# A nanobody against the helical face of a Cro/CI regulator

A lone tyrosine, the only one in the target sequence, sat near the end of a helix at the edge of the binding site. The target was a bacterial transcriptional regulator of the Cro/CI family, and the binder was a 116-residue nanobody.

Target sequence: MLDTKGGQDTAMDTISAIKTRILRLCAERNITINKLATMSALPPSSVKNILYGKSTDPKISTIKKICDGLDMTLIDFFDAPEFENLEPEIK

Starting nanobody: QLQLVESGGGLVQAGGSLRLSCTASGSTIMMGWFRQGPGKEREFVAVIIVEEGRTYYVDSVKGRFTISRDNAKNTLYLQMNSLKSEDTAVYYCAATTNIEDGEQYWGKGTRVTVSS

Predicted structure:
């Protein structure tokens, strides 16, 4: 009877962490999701698929394009609380 | 077009508590609190992912601050306990919309001053 809702102490799957990191970066930079896509040379659908898709497994190259658009490194992207307690991918 | 109205800031002694509120006029996919202390850049404090209810905090506030949301009132809260002088800042409510271009909206901010 483990309740996984609403707690930072619960493990988080990797795509949810990526989604949240991108959303938070957009908020911090005061940019829209469409603007991020343009900055990253990605179709808006590619970014929206990450943010709203159910079973998205984005390519690392897509994440790197987002980082390029934001002028940050992959290290900077992943050095964030969203990634500190991830659910194992091996099942 | 989304409006965010904050309240609850004030002066409090170290060790005290405050509760911030933010009412949103429309649908969001993420809401959160950011703060800007004197001479500092604005920093992330806490966010909630609206659909899932998942929450994330900056390390410096974990265990002291609790973010929550009343879906019926479309109101975001930040319960701040065990306040420290380092928590002194203007606190901003932020939201990301769930329509079309994913716009970011910010409140005007509410000042929290923690005296020693």
């Amino acid at each position: 009877m483990l309740d996984t809702k609403g707690g930072q102490d619960t493990a988080m799957d990797t795509i949810s962490a990526i989604k949240t990191r991108i959303l938070r970066l957009c908020a911090e930079r005061n940019i829209t999701i469409n603007k991020l896509a343009t900055m990253s040379a990605l179709p808006p659908s590619s970014v929206k698929n990450i943010l709203y898709g159910k079973s998205t497994d984005p390519k690392i190259s897509t994440i790197k394009k987002i980082c390029d658009g934001l002028d940050m490194t992959l290290i900077d992207f992943f050095d964030a609380p969203e990634f500190e307690n991830l659910e194992p991918e091996i099942k | 077009q989304l409006q965010l109205v904050e309240s609850g800031g004030g002066l409090v002694q170290a060790g005290g508590s405050l509760r911030l509120s933010c009412t949103a006029s429309g649908s969001t996919i993420m809401m959160g609190w950011f703060r800007q202390g004197p001479g500092k850049e604005r920093e992330f404090v806490a966010v909630i992912i609206v659909e899932e209810g998942r929450t994330y905090y900056v390390d410096s506030v974990k265990g002291r601050f609790t973010i929550s949301r009343d879906n019926a009132k479309n109101t975001l809260y930040l319960q701040m306990n065990s306040l420290k002088s380092e928590d002194t800042a203007v606190y901003y409510c932020a939201a990301t919309t769930n329509i079309e271009d994913g716009e970011q909206y910010w409140g005007k901010g509410t000042r929290v001053t923690v005296s020693s």

Each round compared one replacement with the baseline, the best design up to that point. Residues are numbered sequentially along each chain, not by an antibody scheme. All structures and outcomes were computed predictions of the interface, and none was measured.

## Round 1: Q104D

The binder's Q104 lay against target residues C26, A27 and N30 and hydrogen-bonded to the backbone of I31. Judged against the baseline, the Q104D variant's predicted hold was far looser. It could not be placed reliably on the target. Aspartate is shorter and cannot donate a side-chain hydrogen bond, so it probably could not stand in for the amide.

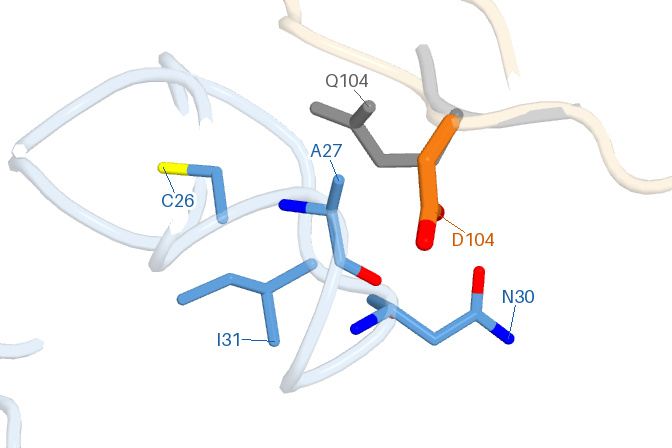
Q104D laid onto the earlier pose, with the old side chain gray, the new one orange, and target residues C26, A27, N30 and I31 blue. In every panel, a dashed line is a polar contact in that particular model; the text counts only contacts that most of the models share.

## Round 2: D101L

The binder's D101 rested on the target's T32 and N34, making main-chain hydrogen bonds with I33 and N34. Leucine here greatly weakened predicted affinity. No trustworthy pose emerged, perhaps because a branched hydrocarbon suited this polar patch poorly and disturbed the backbone pairing.

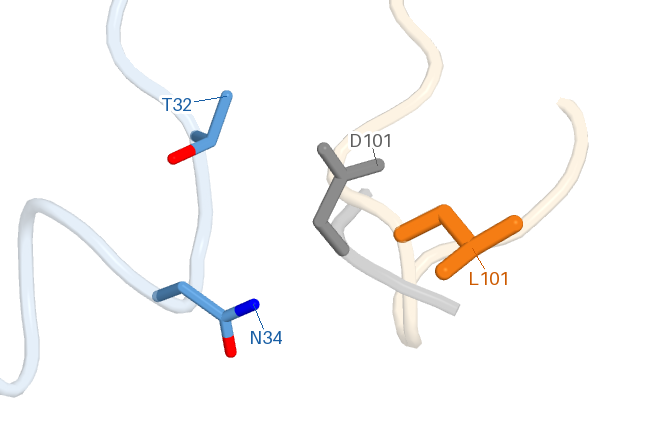
D101L beside target residues T32 and N34.

## Round 3: G102S

Next door in the binder, G102 only brushed the target's I31, T32 and I33. G102S yielded a binder predicted to grip far less firmly. Its position on the target was uncertain. The loop may have needed glycine's unusual backbone angles, or the close approach that having no side chain allows.

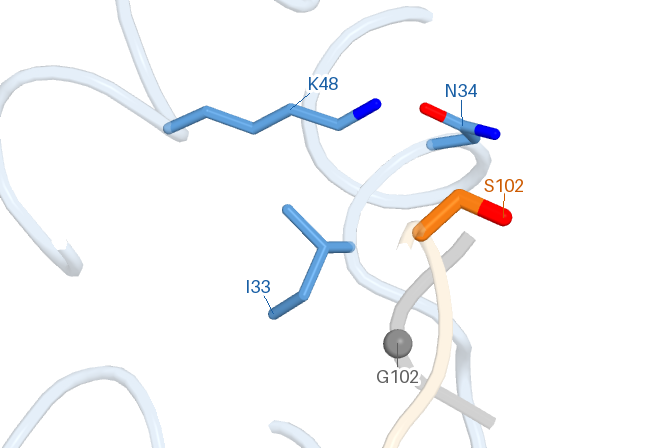
G102S with target residues I33, N34 and K48.

## Round 4: T97P

The binder's T97 made glancing contact with the target's tyrosine, Y52. The T97P variant was predicted to gain affinity and became the baseline.

Proline found no steady partner, but the pose shifted. The binder's F34 picked up target N30, and its F44 picked up A27 and E28. Meanwhile binder I29 left L23 and Y52, and binder M30 left R24. Proline restricts the backbone, so the benefit plausibly came from shaping the loop and reseating the nanobody.

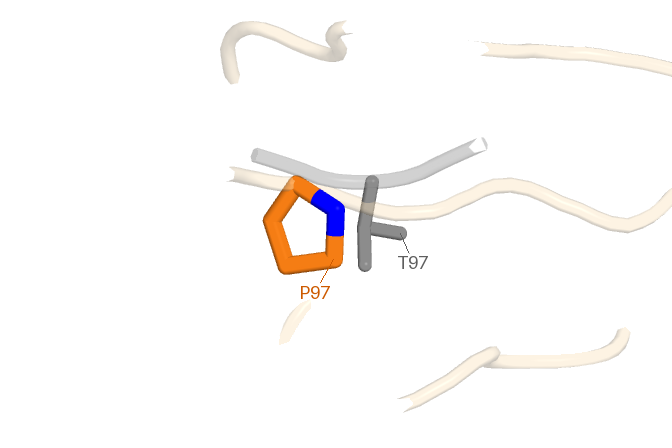
T97P, with no target residue close enough to be drawn.

## Round 5: E103T

In the shifted pose, the binder's E103 touched and hydrogen-bonded to target N34. E103T appeared to impair modelled binding severely. Threonine merely grazed target T32, and the pose moved again, returning the binder's M30, F34 and F44 to their starting partners. Glutamate's reach to N34 may have helped hold the newer arrangement.

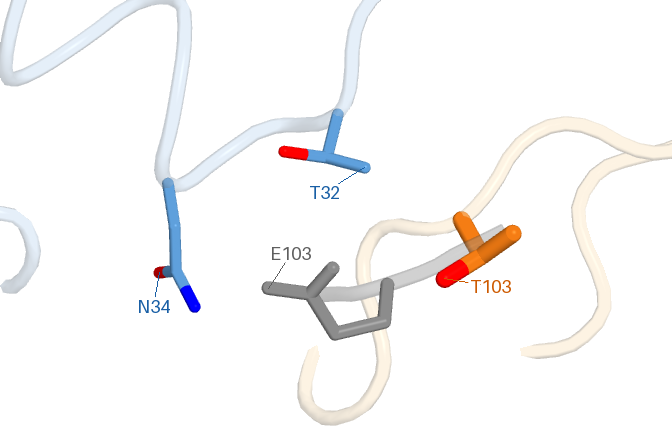
E103T near target residues T32 and N34.

## Round 6: Y56F

The binder's Y56 sat against the target's T20, R24 and E82, and Y56F removed only its hydroxyl. The result was a tighter predicted binder, which was carried forward alongside P97. The ring kept all three neighbours, and binder R54 gained contact with T20. The ring presumably did the useful packing, while the hydroxyl may have cost more to desolvate than it returned.

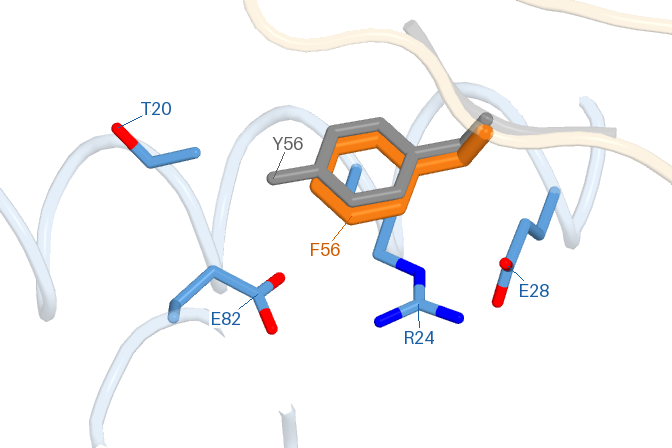
Y56F among target residues T20, R24, E28 and E82.

## Round 7: F56R

Arginine replaced the binder's new phenyl ring, which lay on target T20, R24 and E82. Compared with the baseline, the computed hold was much looser. No dependable pose was found. Despite the nearby glutamate, a flexible cation probably packed poorly and may have been repelled by R24.

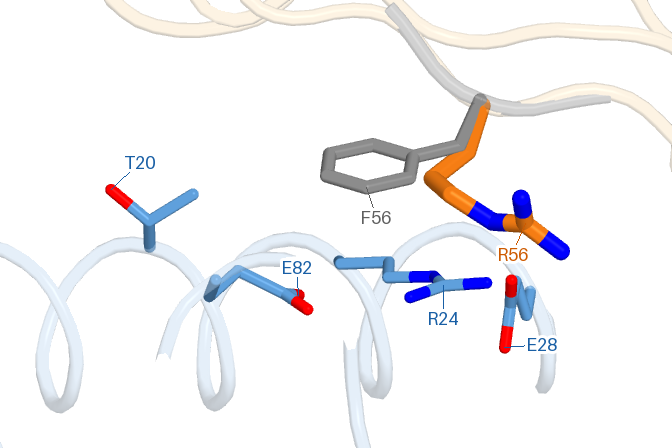
F56R laid onto the earlier pose, with target residues T20, R24, E28 and E82.

## Round 8: R54Y

The binder's R54 stretched across Q8 and M12, near the target's N-terminus, and T20 in the following helix. R54Y weakened predicted affinity. Tyrosine kept M12 and T20 and exchanged Q8 for L2, while a shift in pose brought binder E52 into a salt bridge with target K19. The new contacts did not explain the loss, though a bulky ring may have fitted awkwardly beside this loop.

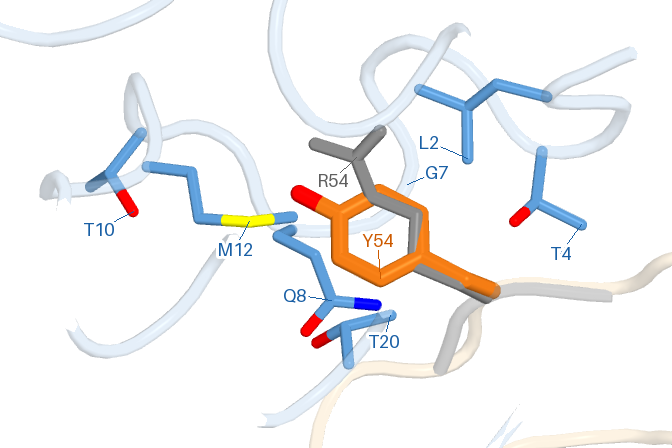
R54Y with target residues including L2, Q8, M12 and T20.

## Round 9: F56H

Histidine offered a different ring where binder F56 met target T20, R24 and E82. F56H gave a binder expected to grip much less firmly. It had no reliable placement, suggesting that a smaller, polar ring could not supply phenylalanine's hydrophobic surface.

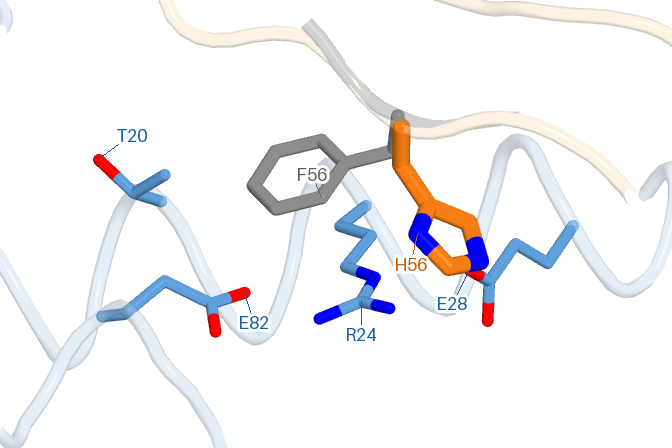
F56H laid onto the earlier pose, beside target residues T20, R24, E28 and E82.

## Round 10: R54I

Isoleucine took the place of binder R54, which contacted target Q8, M12 and T20. The variant was predicted to lose affinity. I54 only skimmed M12 and T20, so it probably added hydrophobic bulk without burying it usefully.

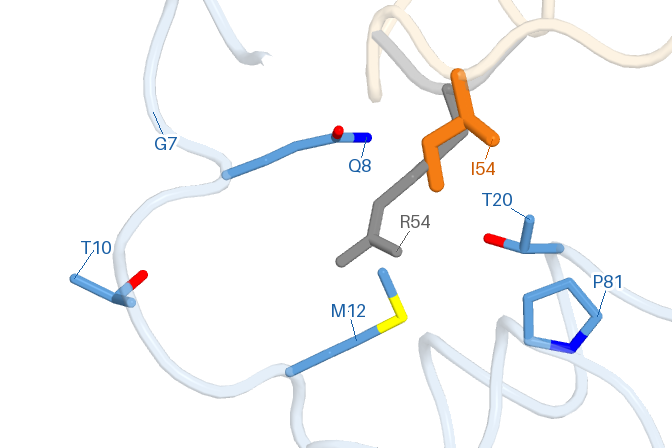
R54I with target residues including Q8, M12 and T20.

## Round 11: F56Q

F56Q put an amide where the binder's ring had touched target T20, R24 and E82. In the prediction it appeared to impair binding greatly, and the complex could not be modelled with confidence. As with arginine and histidine, the likely cause was the loss of a broad, nonpolar face.

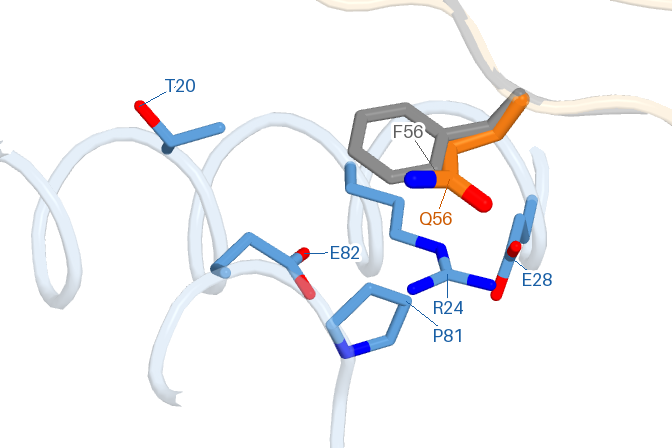
F56Q laid onto the earlier pose, with target residues T20, R24, E28, P81 and E82.

## Round 12: R54S

R54S cut away most of the binder side chain that spanned target Q8, M12 and T20. The resulting binder was predicted to be about as tight as the baseline, which kept R54. Serine scarcely reached T20. Arginine's contacts therefore seemed dispensable, and the trouble with tyrosine and isoleucine may have been their stiffer, more hydrophobic bulk.

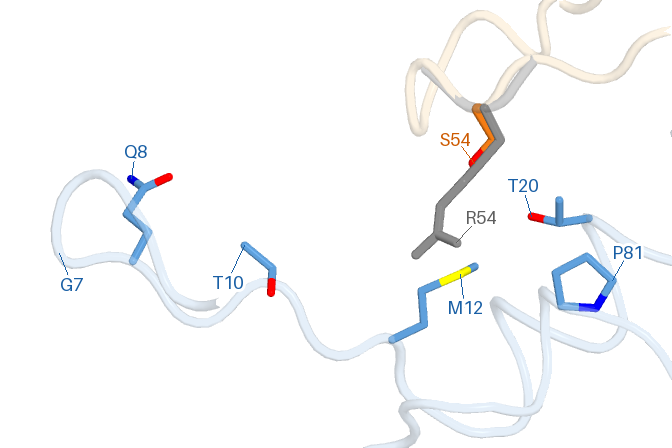
R54S with target residues including Q8, T10, M12 and T20.

## Round 13: I29W

In this baseline, the binder's I29 made only faint contact with target I33. With tryptophan there, the predicted hold was far looser. No convincing pose remained. Light contact need not mean spare room, and the indole was probably too large.

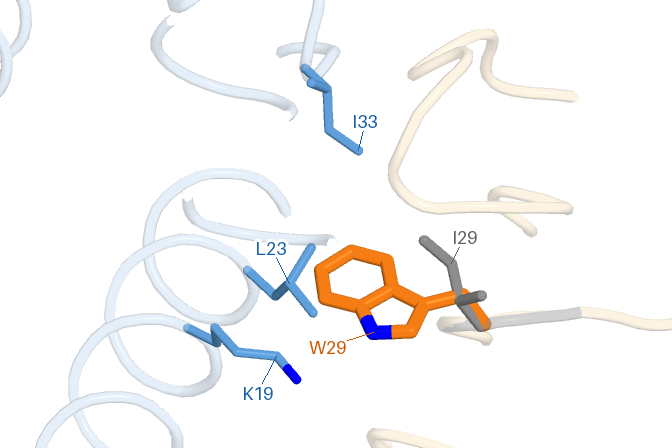
I29W laid onto the earlier pose, with target residues K19, L23 and I33.

## Round 14: I49P

The binder's I49 leaned on target L23. I49P sharply weakened computed affinity. The nanobody adopted a different pose, with the backbone of P49 hydrogen-bonded to target K5. Besides giving up a hydrophobic contact, proline may have distorted the strand that carried it.

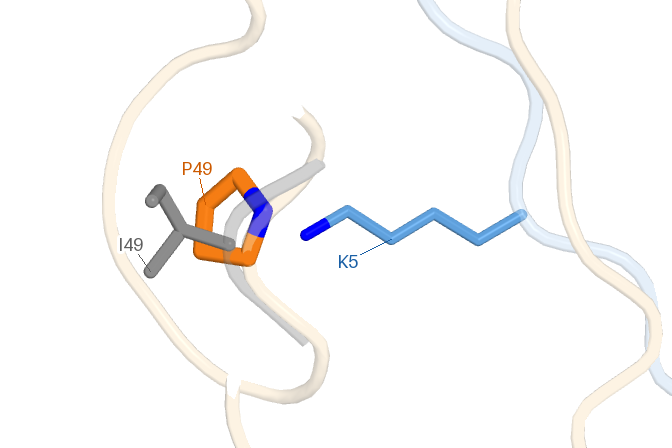
I49P and target residue K5, with the old binder laid onto the new pose.

## Round 15: M30F

The binder's M30 also rested on target L23. M30F produced a binder modelled as gripping far less firmly. The ring reached both L23 and A27, but binder F44 lost A27, R54 lost T20, and G102 lost its main-chain hydrogen bond with target N34. A rigid ring may have wedged the surfaces apart where methionine could flex.

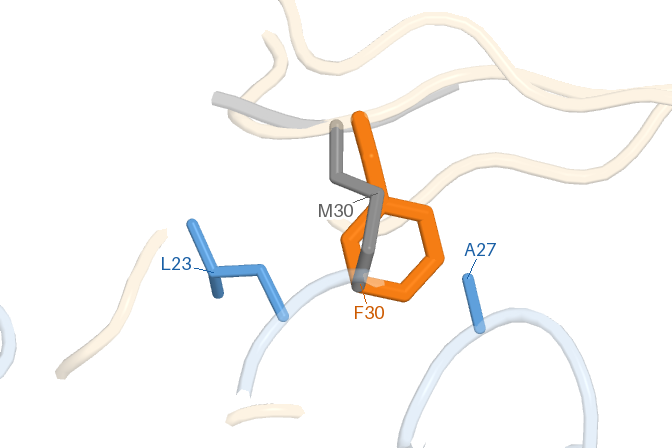
M30F against target residues L23 and A27.

## Round 16: I99Y

The binder's I99 nestled against the target's K48, L51 and Y52. The I99Y variant was predicted to gain a great deal of affinity and became the baseline.

Y99 hydrogen-bonded through its backbone to Y52, while binder E100 lost its backbone bond to that residue. Binder I29 regained L23 and Y52, and M30 added A27. The new ring had no steady contact to explain the gain, so it may have acted indirectly by resettling the loop.

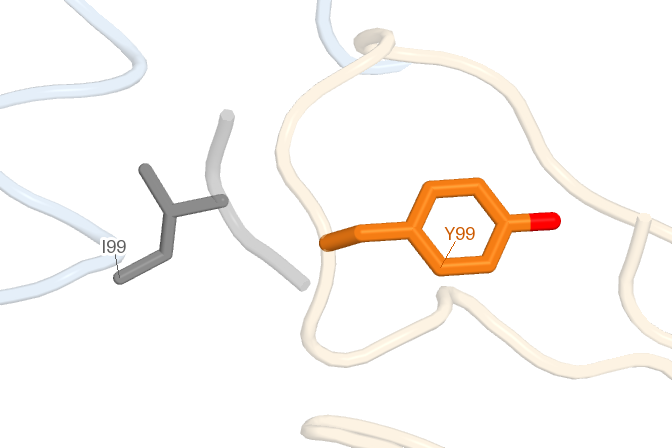
I99Y, with the old binder laid onto the new pose and no target residue close enough to be drawn.

## The best design and what the target wants

The best design combined Y56F, T97P and I99Y. It was predicted to bind far better than the start, with a confidently modelled interface.

Final nanobody: QLQLVESGGGLVQAGGSLRLSCTASGSTIMMGWFRQGPGKEREFVAVIIVEEGRTFYVDSVKGRFTISRDNAKNTLYLQMNSLKSEDTAVYYCAATPNYEDGEQYWGKGTRVTVSS

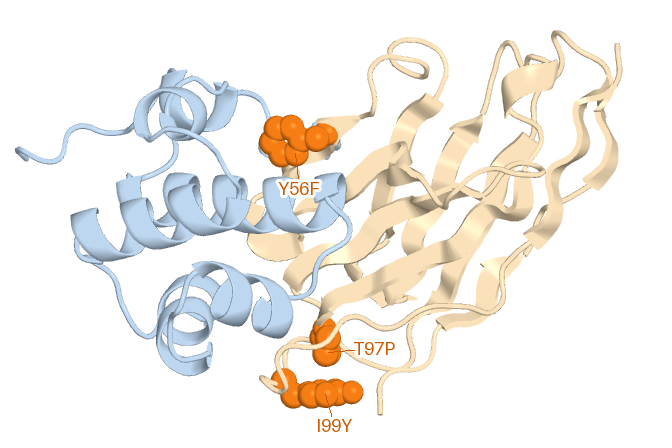
The whole final complex, with the target pale blue, the binder pale orange, and the side chains changed by Y56F, T97P and I99Y as orange spheres.

The predictions favored a hydrophobic centre of well-matched size. The binder's I29, M30 and I49 gathered around target L23, and its F34 and F44 covered A27. Against target T20, R24 and E82, binder position 56 did best with phenylalanine, followed by tyrosine, with arginine, histidine and glutamine far behind. Position 54 accepted arginine or serine better than tyrosine or isoleucine.

In the binder's long loop, the models favored P97 and Y99, whose backbones both bonded to target Y52 in the final complex. They also favored keeping D101, G102, E103 and Q104, which supplied hydrogen bonds to the target's N30, I33 and N34. They argued against shortening 103 or 104, putting leucine at 101, adding a side chain at 102, placing large rings at 29 or 30, or introducing proline at 49.